# Mutational analysis of a minibinder against an Exiguobacterium ASCH domain protein

The target was an ASCH domain-containing protein from Exiguobacterium, possibly a single domain of the full protein.

Target sequence: MLHNMGLYEEPFHSIQTGKKVIEIRLNDQKRQAIKVDDLIEFKNLSNGEQLTVRVTKRETFKDFQSLYEKISLEAIDCIGWSMPELLKSTYAIYLKEAEQQFGALALTIEIIE

The starting design was a 67-residue minibinder: MISKIYIPKFKADYEVKSVYEKDGKTYATVYDPKEDKDIIAELIFDGNKVTAKMYGGGPTPIELKYN

Computed backbone of the complex, before any changes:
């Protein structure tokens, strides 16, 4: 019940410092296997540093817009971001066709040492 | 042979598993370490510049690494 995935430097740092407590992903087949109380080992893709978290909550949404309307932007270190900015950053990573097929996932996490 | 693509915007390397041509375009199967899965990227060569088109985003500059 350990999952591996990567983070770009900025979100890695936000989680590491406690500013970001919700991770957002496409709810694809690999993410669908993640359950509450599972561990995730994040790898900082720029320098290889690792960080382990426990999943404390799992929420699924039909799309990323619905997700951003529900969750706190403070919890994802995005205070002051507009919906267009959030969606532009999201669709730079995920295809709209994949969103339609799988939906969006919010994982509430806590760091374990 | 191309072994990695480096994406300066994200400071990340994606490992290249194969490169192929289809319909006059160049594609690579690469390991996406963020998602821990393989994806397909279109490689676009324009003189000395190379860009990659991945996911729903537009082309982004990349650096090819060999070995």

The site on the target comprised the stretch from N4 to E9, a charged cluster of R25, D28, K30 and R31, a loop bearing L45 and S46, and the segment from Y91 to K96. All structures, and all judgments of whether a mutation strengthened, weakened or maintained binding, were computed rather than measured. Each round mutated the parent sequence, meaning the best binder up to that point.

## Binder residues around target Y8 and the charged cluster

Round 1 tested Y14->W, at a strand position where the tyrosine hydrogen-bonded to target Y8. The variant ranked worse and was set aside. It could not be placed reliably on the target, but the larger indole, lacking a hydroxyl, may have been unable to reproduce the bond.

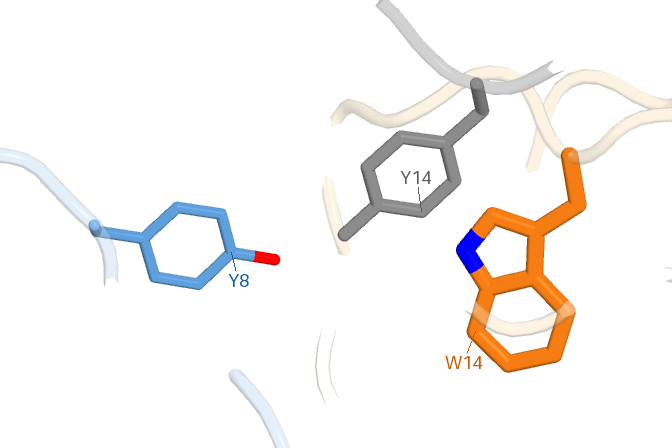
Y14->W beside target Y8, with the old side chain in gray, the new one in orange and the target in blue. Only one of the repeated predictions is pictured each time, with dashes for its possible hydrogen bonds; the text follows the consensus of the predictions, so the two can differ.

Round 2 combined K34->W, K37->E and G57->F. Binder K34, in a loop, lay against target Y8 and bonded through its backbone to target G6 and R25. Binder K37 formed a salt bridge with target D28, and binder G57 a backbone hydrogen bond with target Y91. Predicted affinity decreased. No dependable pose emerged, and the effects of added bulk and charge reversal could not be separated.

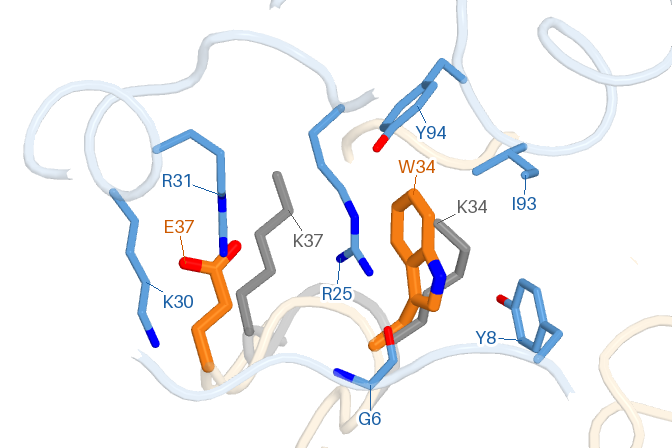
K34->W and K37->E, with target residues including Y8, R25, K30 and R31.

In round 3, K34->E alone reversed the charge of the lysine, which sat near the positive target R25. The variant was predicted to bind more weakly, and its placement was uncertain. Attraction to target R25 might have been expected to help, so that charge pair was probably not all that mattered here.

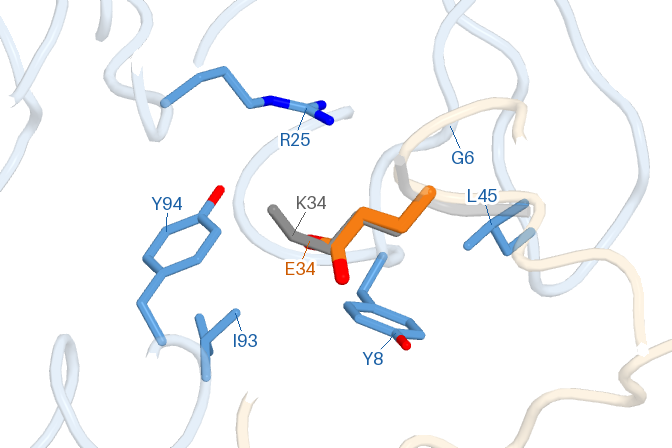
K34->E among target G6, Y8, R25, L45, I93 and Y94.

Round 4 introduced E35->L in the same loop. The glutamate formed salt bridges with target R25 and R31 and hydrogen-bonded to target Y94. Predicted binding was far weaker, with no credible pose. Leucine can make none of these polar side-chain interactions, which likely explained the loss.

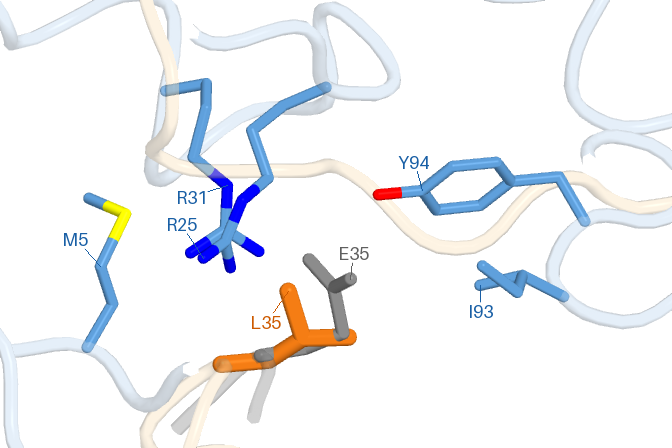
E35->L laid onto the parent's pose, with target M5, R25, R31, I93 and Y94.

P33->A, in round 5, replaced a loop proline that rested on target L45 and shared a backbone hydrogen bond with target G6. It underperformed in silico. The new contacts could not be established, but proline restricts the backbone and may have held the loop in a suitable shape.

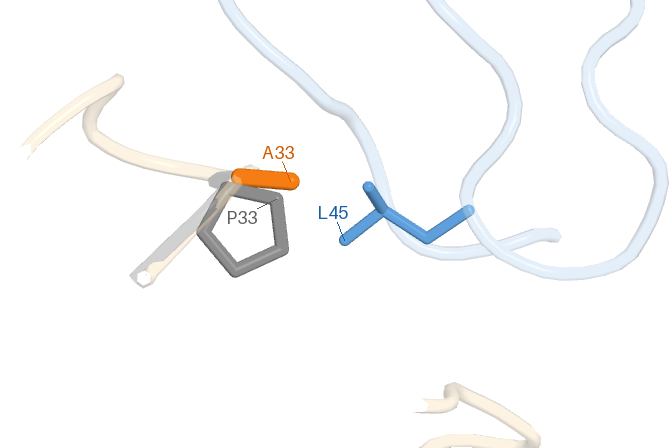
P33->A next to target L45.

Round 6 made F10->Y, at a loop position whose ring packed against target Y8. Predicted affinity increased, and the variant became the parent sequence. The tyrosine kept the same packing, so the contacts did not explain the benefit of its hydroxyl.

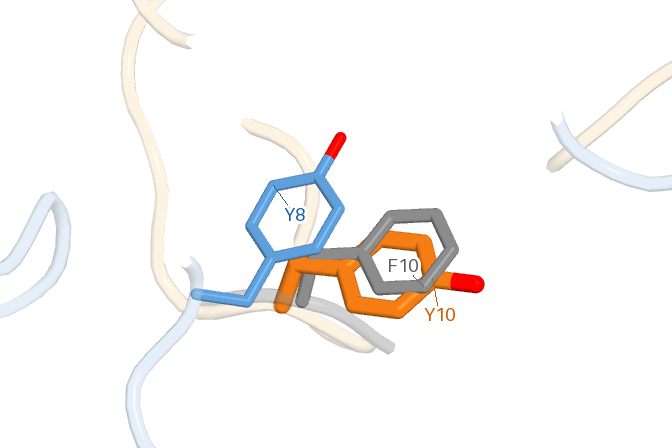
F10->Y next to target Y8.

## The binder loop and strands facing target R25, D28 and R31

Round 7 brought together Y10->V, E35->Q and G56->V. These replaced the ring on target Y8, the glutamate between the target arginines, and a loop glycine that only grazed target residues 91 to 95. The variant ranked far worse and had no well-defined pose. Glutamine's lack of charge was a plausible cause, although either valine could have contributed.

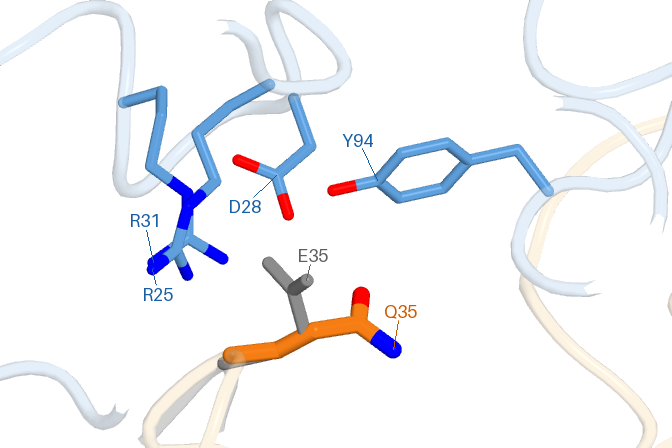
E35->Q superimposed on the parent's pose, with target R25, D28, R31 and Y94.

In round 8, K37->M removed a strand lysine that paired with target D28 but also lay near the positive target R31. Predicted binding was essentially unchanged, and the parent sequence was kept. Methionine made only glancing contact, while binder D36 gained packing against target N4. Losing an attraction and a repulsion together may have balanced out.

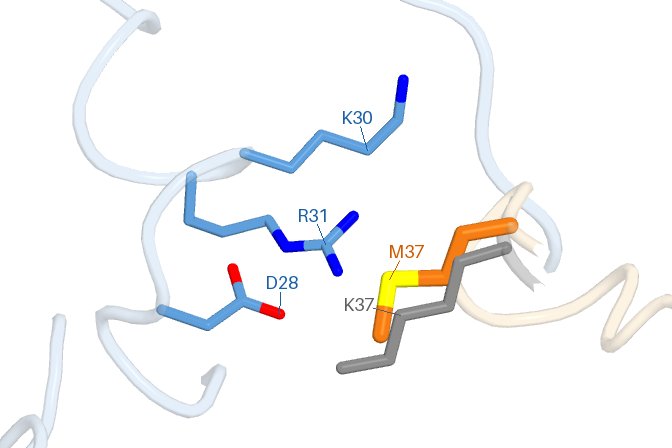
K37->M near target D28, K30 and R31.

Round 9 combined Y10->N, D32->P and E35->D. Binder Y10 touched target Y8 and binder E35 bridged the target arginines, whereas binder D32, in a strand, had no persistent target contact. Predicted affinity decreased sharply, and the binding mode was unresolved. The lost ring, a proline in a strand and the shorter acid were all possible causes.

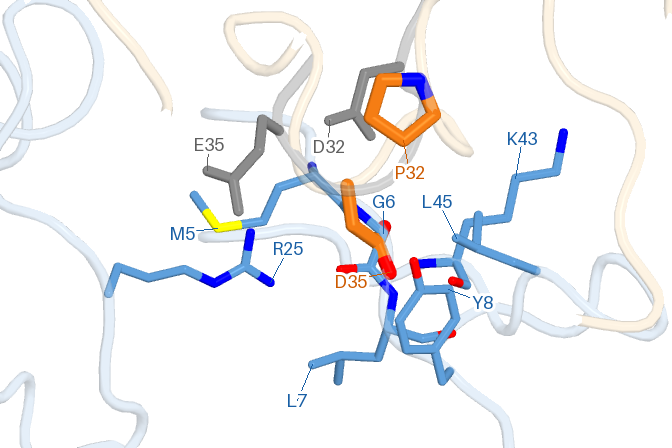
E35->D and D32->P laid onto the parent's pose, with target residues including G6, Y8, R25 and L45.

Round 10 tested E35->V alone, replacing the carboxylate that engaged target R25, R31 and Y94. The variant was predicted to bind far more weakly. No trustworthy complex was obtained, but a short, nonpolar side chain presumably left those groups without a partner.

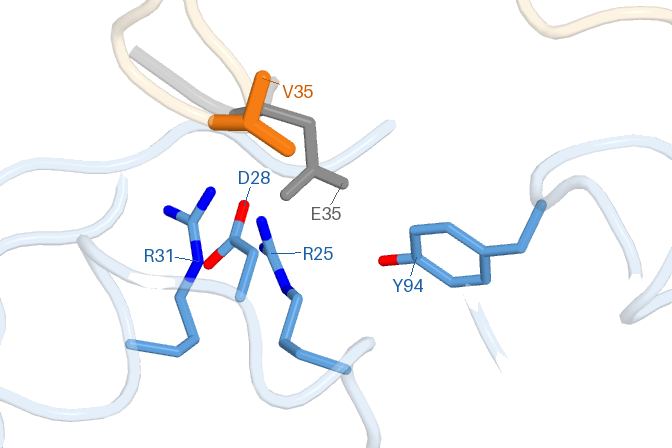
E35->V overlaid on the parent's pose, with target R25, D28, R31 and Y94.

Round 11 isolated E35->D, keeping the charge that faced the two target arginines on a side chain one methylene shorter. It ranked far worse, with an uncertain pose. Charge alone thus appeared insufficient, and glutamate's reach was probably needed as well.

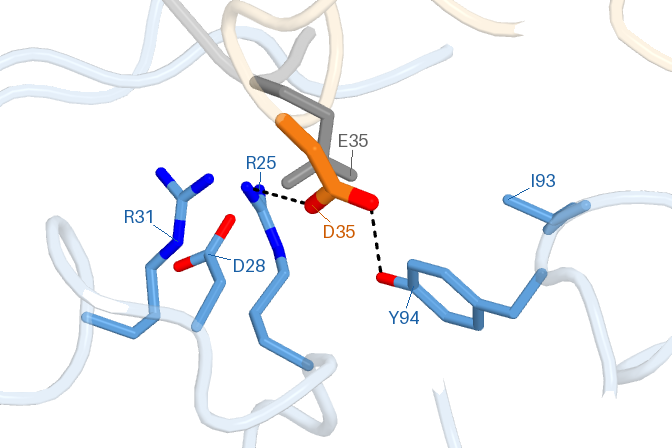
E35->D with target R25, D28, R31, I93 and Y94.

With E35->M, round 12 put a long, flexible, neutral side chain in place of the same salt-bridging glutamate. Predicted binding was much weaker, and the binder could not be positioned with confidence. Length without charge seemed no more adequate than charge without length.

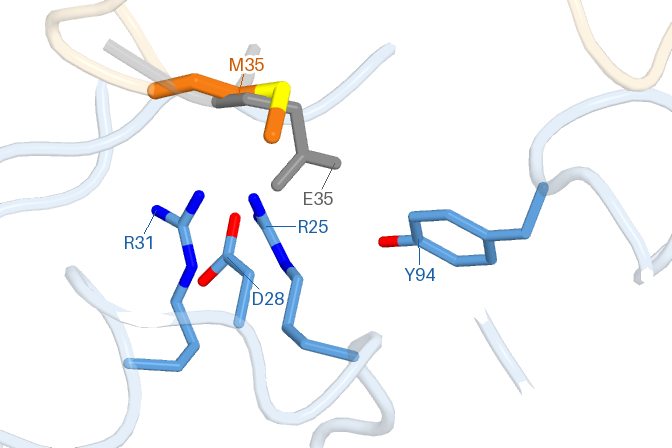
E35->M laid onto the parent's pose, with target R25, D28, R31 and Y94.

Round 13 made K34->D, where the lysine contacted target G6, Y8 and R25. The variant underperformed by a wide margin in silico and gave no reliable pose. Together with round 3, this suggested that the position disfavored acids, especially a short one with little surface to lay against target Y8.

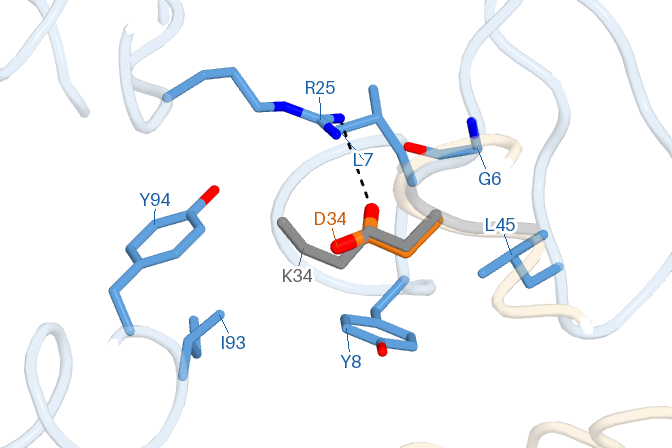
K34->D with target residues including G6, L7, Y8 and R25.

## Contacts with target Y8, R25 and the Y91 to K96 segment

Round 14 combined Y31->F, K34->H and K53->W. Of the three old residues, only K34 touched the target consistently, at target G6, Y8 and R25. The variant was predicted to bind more tightly, and all three mutations entered the parent sequence.

The histidine packed against target L7, Y8 and R25 and hydrogen-bonded to that arginine, while binder F31 and W53, both in strands, made no lasting target contact. Elsewhere, gains included a bond from binder K11 to target S46 and packing of binder Y55 on target L95. Binder A12 lost contact with target L45, and binder K37 lost its salt bridge. A compact, mostly neutral ring may have suited target R25 better than lysine did, but no mutation could be credited individually.

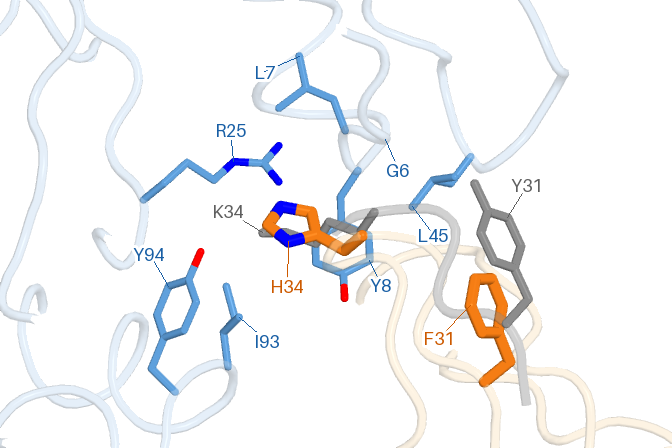
K34->H and Y31->F, with target residues including L7, Y8 and R25.

Round 15 introduced Y10->L, V19->I and H34->Y. Binder Y10 and H34 both lay against target Y8, the histidine also meeting target L7 and R25, while binder V19 had no regular target contact. Predicted affinity decreased greatly. The new tyrosine nevertheless packed broadly, reaching target G6, L45 and I93, and the leucine still met target Y8. However, binder K11, A12 and Y55 lost contacts with target S46, Y8 and L95, respectively. Local packing may have come at the expense of the wider fit, although the responsible mutation was not isolated.

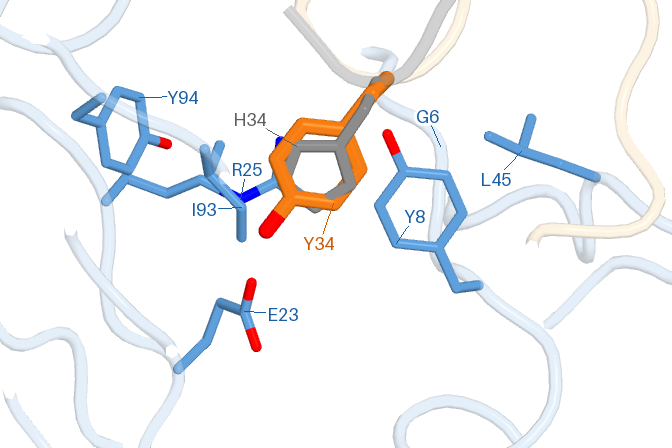
H34->Y with target residues including G6, Y8, R25, L45 and I93.

In round 16, G57->D added a side chain to the loop residue whose backbone bonded to that of target Y91. The variant outperformed the parent sequence in silico and replaced it. Aspartate kept the bond and also packed against target Y91, a likely source of the gain. Its charge may have suited nearby target K96, although no salt bridge was seen.

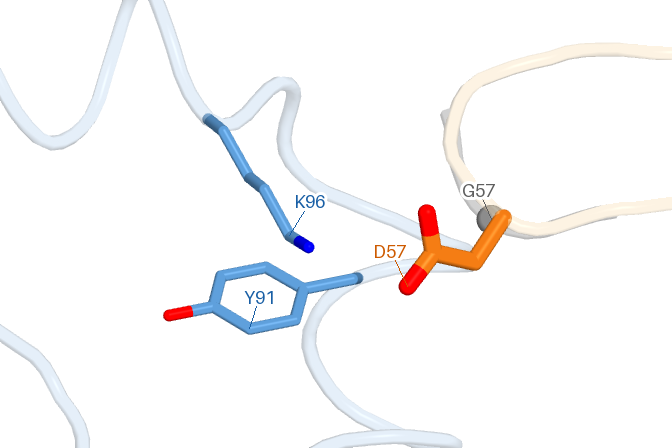
G57->D with target Y91 and K96.

Round 17 combined Y14->R, H34->F and E35->F. The tyrosine had bonded to target Y8, the histidine had packed on target L7, Y8 and R25, and the glutamate had paired with both target arginines. Predicted binding was far weaker, without a convincing pose. Given the single mutations at position 35, losing the glutamate may have been enough.

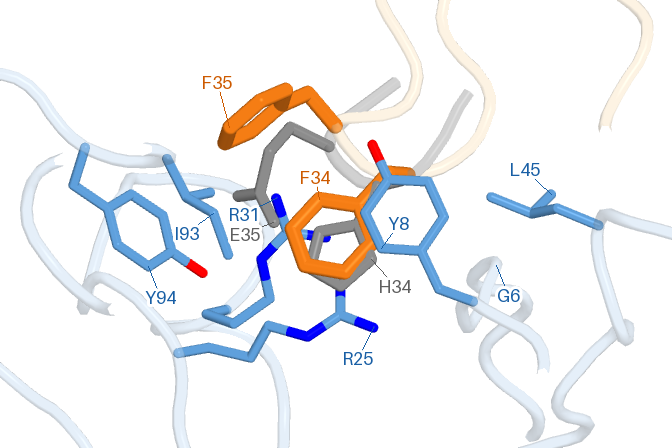
H34->F and E35->F, with target residues including Y8, R25, R31 and Y94.

Round 18 tested Y10->I, exchanging the ring on target Y8 for a branched aliphatic side chain. It ranked worse. Isoleucine scarcely reached target Y8, binder A12 lost its packing there, and binder K11 lost its links to target E9 and S46. Binder P33 and H34 did regain backbone bonds to target G6. An aromatic ring at position 10 probably helped to seat this edge of the interface.

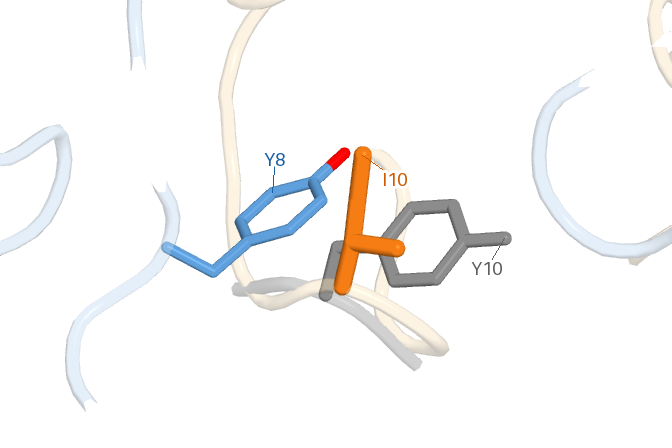
Y10->I beside target Y8, with the parent binder laid onto the new pose.

Round 19 made H34->R, Y55->F and D57->S. The histidine lay on target L7, Y8 and R25, the tyrosine on target L95 and the aspartate on target Y91. The variant ranked about the same and was not adopted. Arginine formed a salt bridge with target E23 and a hydrogen bond with target Y94, but brought positive charge close to target R25. Phenylalanine kept the contact with target L95, and serine added bonds to the backbone of target K88 and A92. Gains and costs may have offset one another.

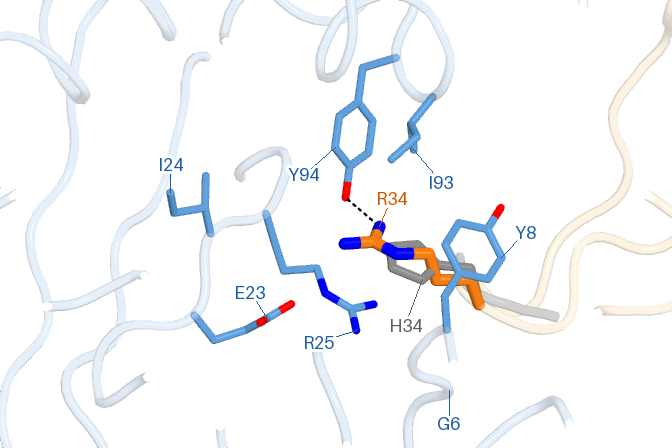
H34->R with target residues including Y8, E23, R25, I93 and Y94.

## The interface as a whole

The best design came from round 16 and ranked far better than the start, with a confidently predicted interface. It carried F10->Y, Y31->F, K34->H, K53->W and G57->D.

Final sequence: MISKIYIPKYKADYEVKSVYEKDGKTYATVFDPHEDKDIIAELIFDGNKVTAWMYGDGPTPIELKYN

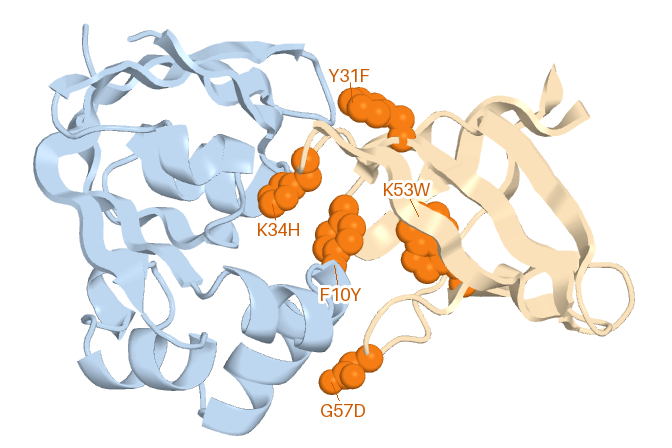
The final complex, with the target in pale blue, the binder in pale orange and side chains that differ from the start as orange spheres.

Above all, the predictions favored glutamate at binder position 35, apparently because it had both the charge and the reach to engage target R25, R31 and Y94. Around target Y8, they favored tyrosines at binder positions 10 and 14, with proline at 33 against target L45. Histidine at 34 belonged to the best design and arginine appeared tolerated, though neither was tested alone. Aspartate at 57 was preferred to glycine beside target Y91. Binder K11 and D36 supplied salt bridges to target E9 and K30 but were never mutated, whereas the bridge from binder K37 appeared dispensable.

The predictions disfavored every tested replacement of binder E35, even aspartate, as well as acids at 34, alanine at 33, tryptophan at 14 and isoleucine at 10. Larger aromatics at 34 and other nonaromatic residues at 10 also warranted caution, although they underperformed in combinations and were never tested singly.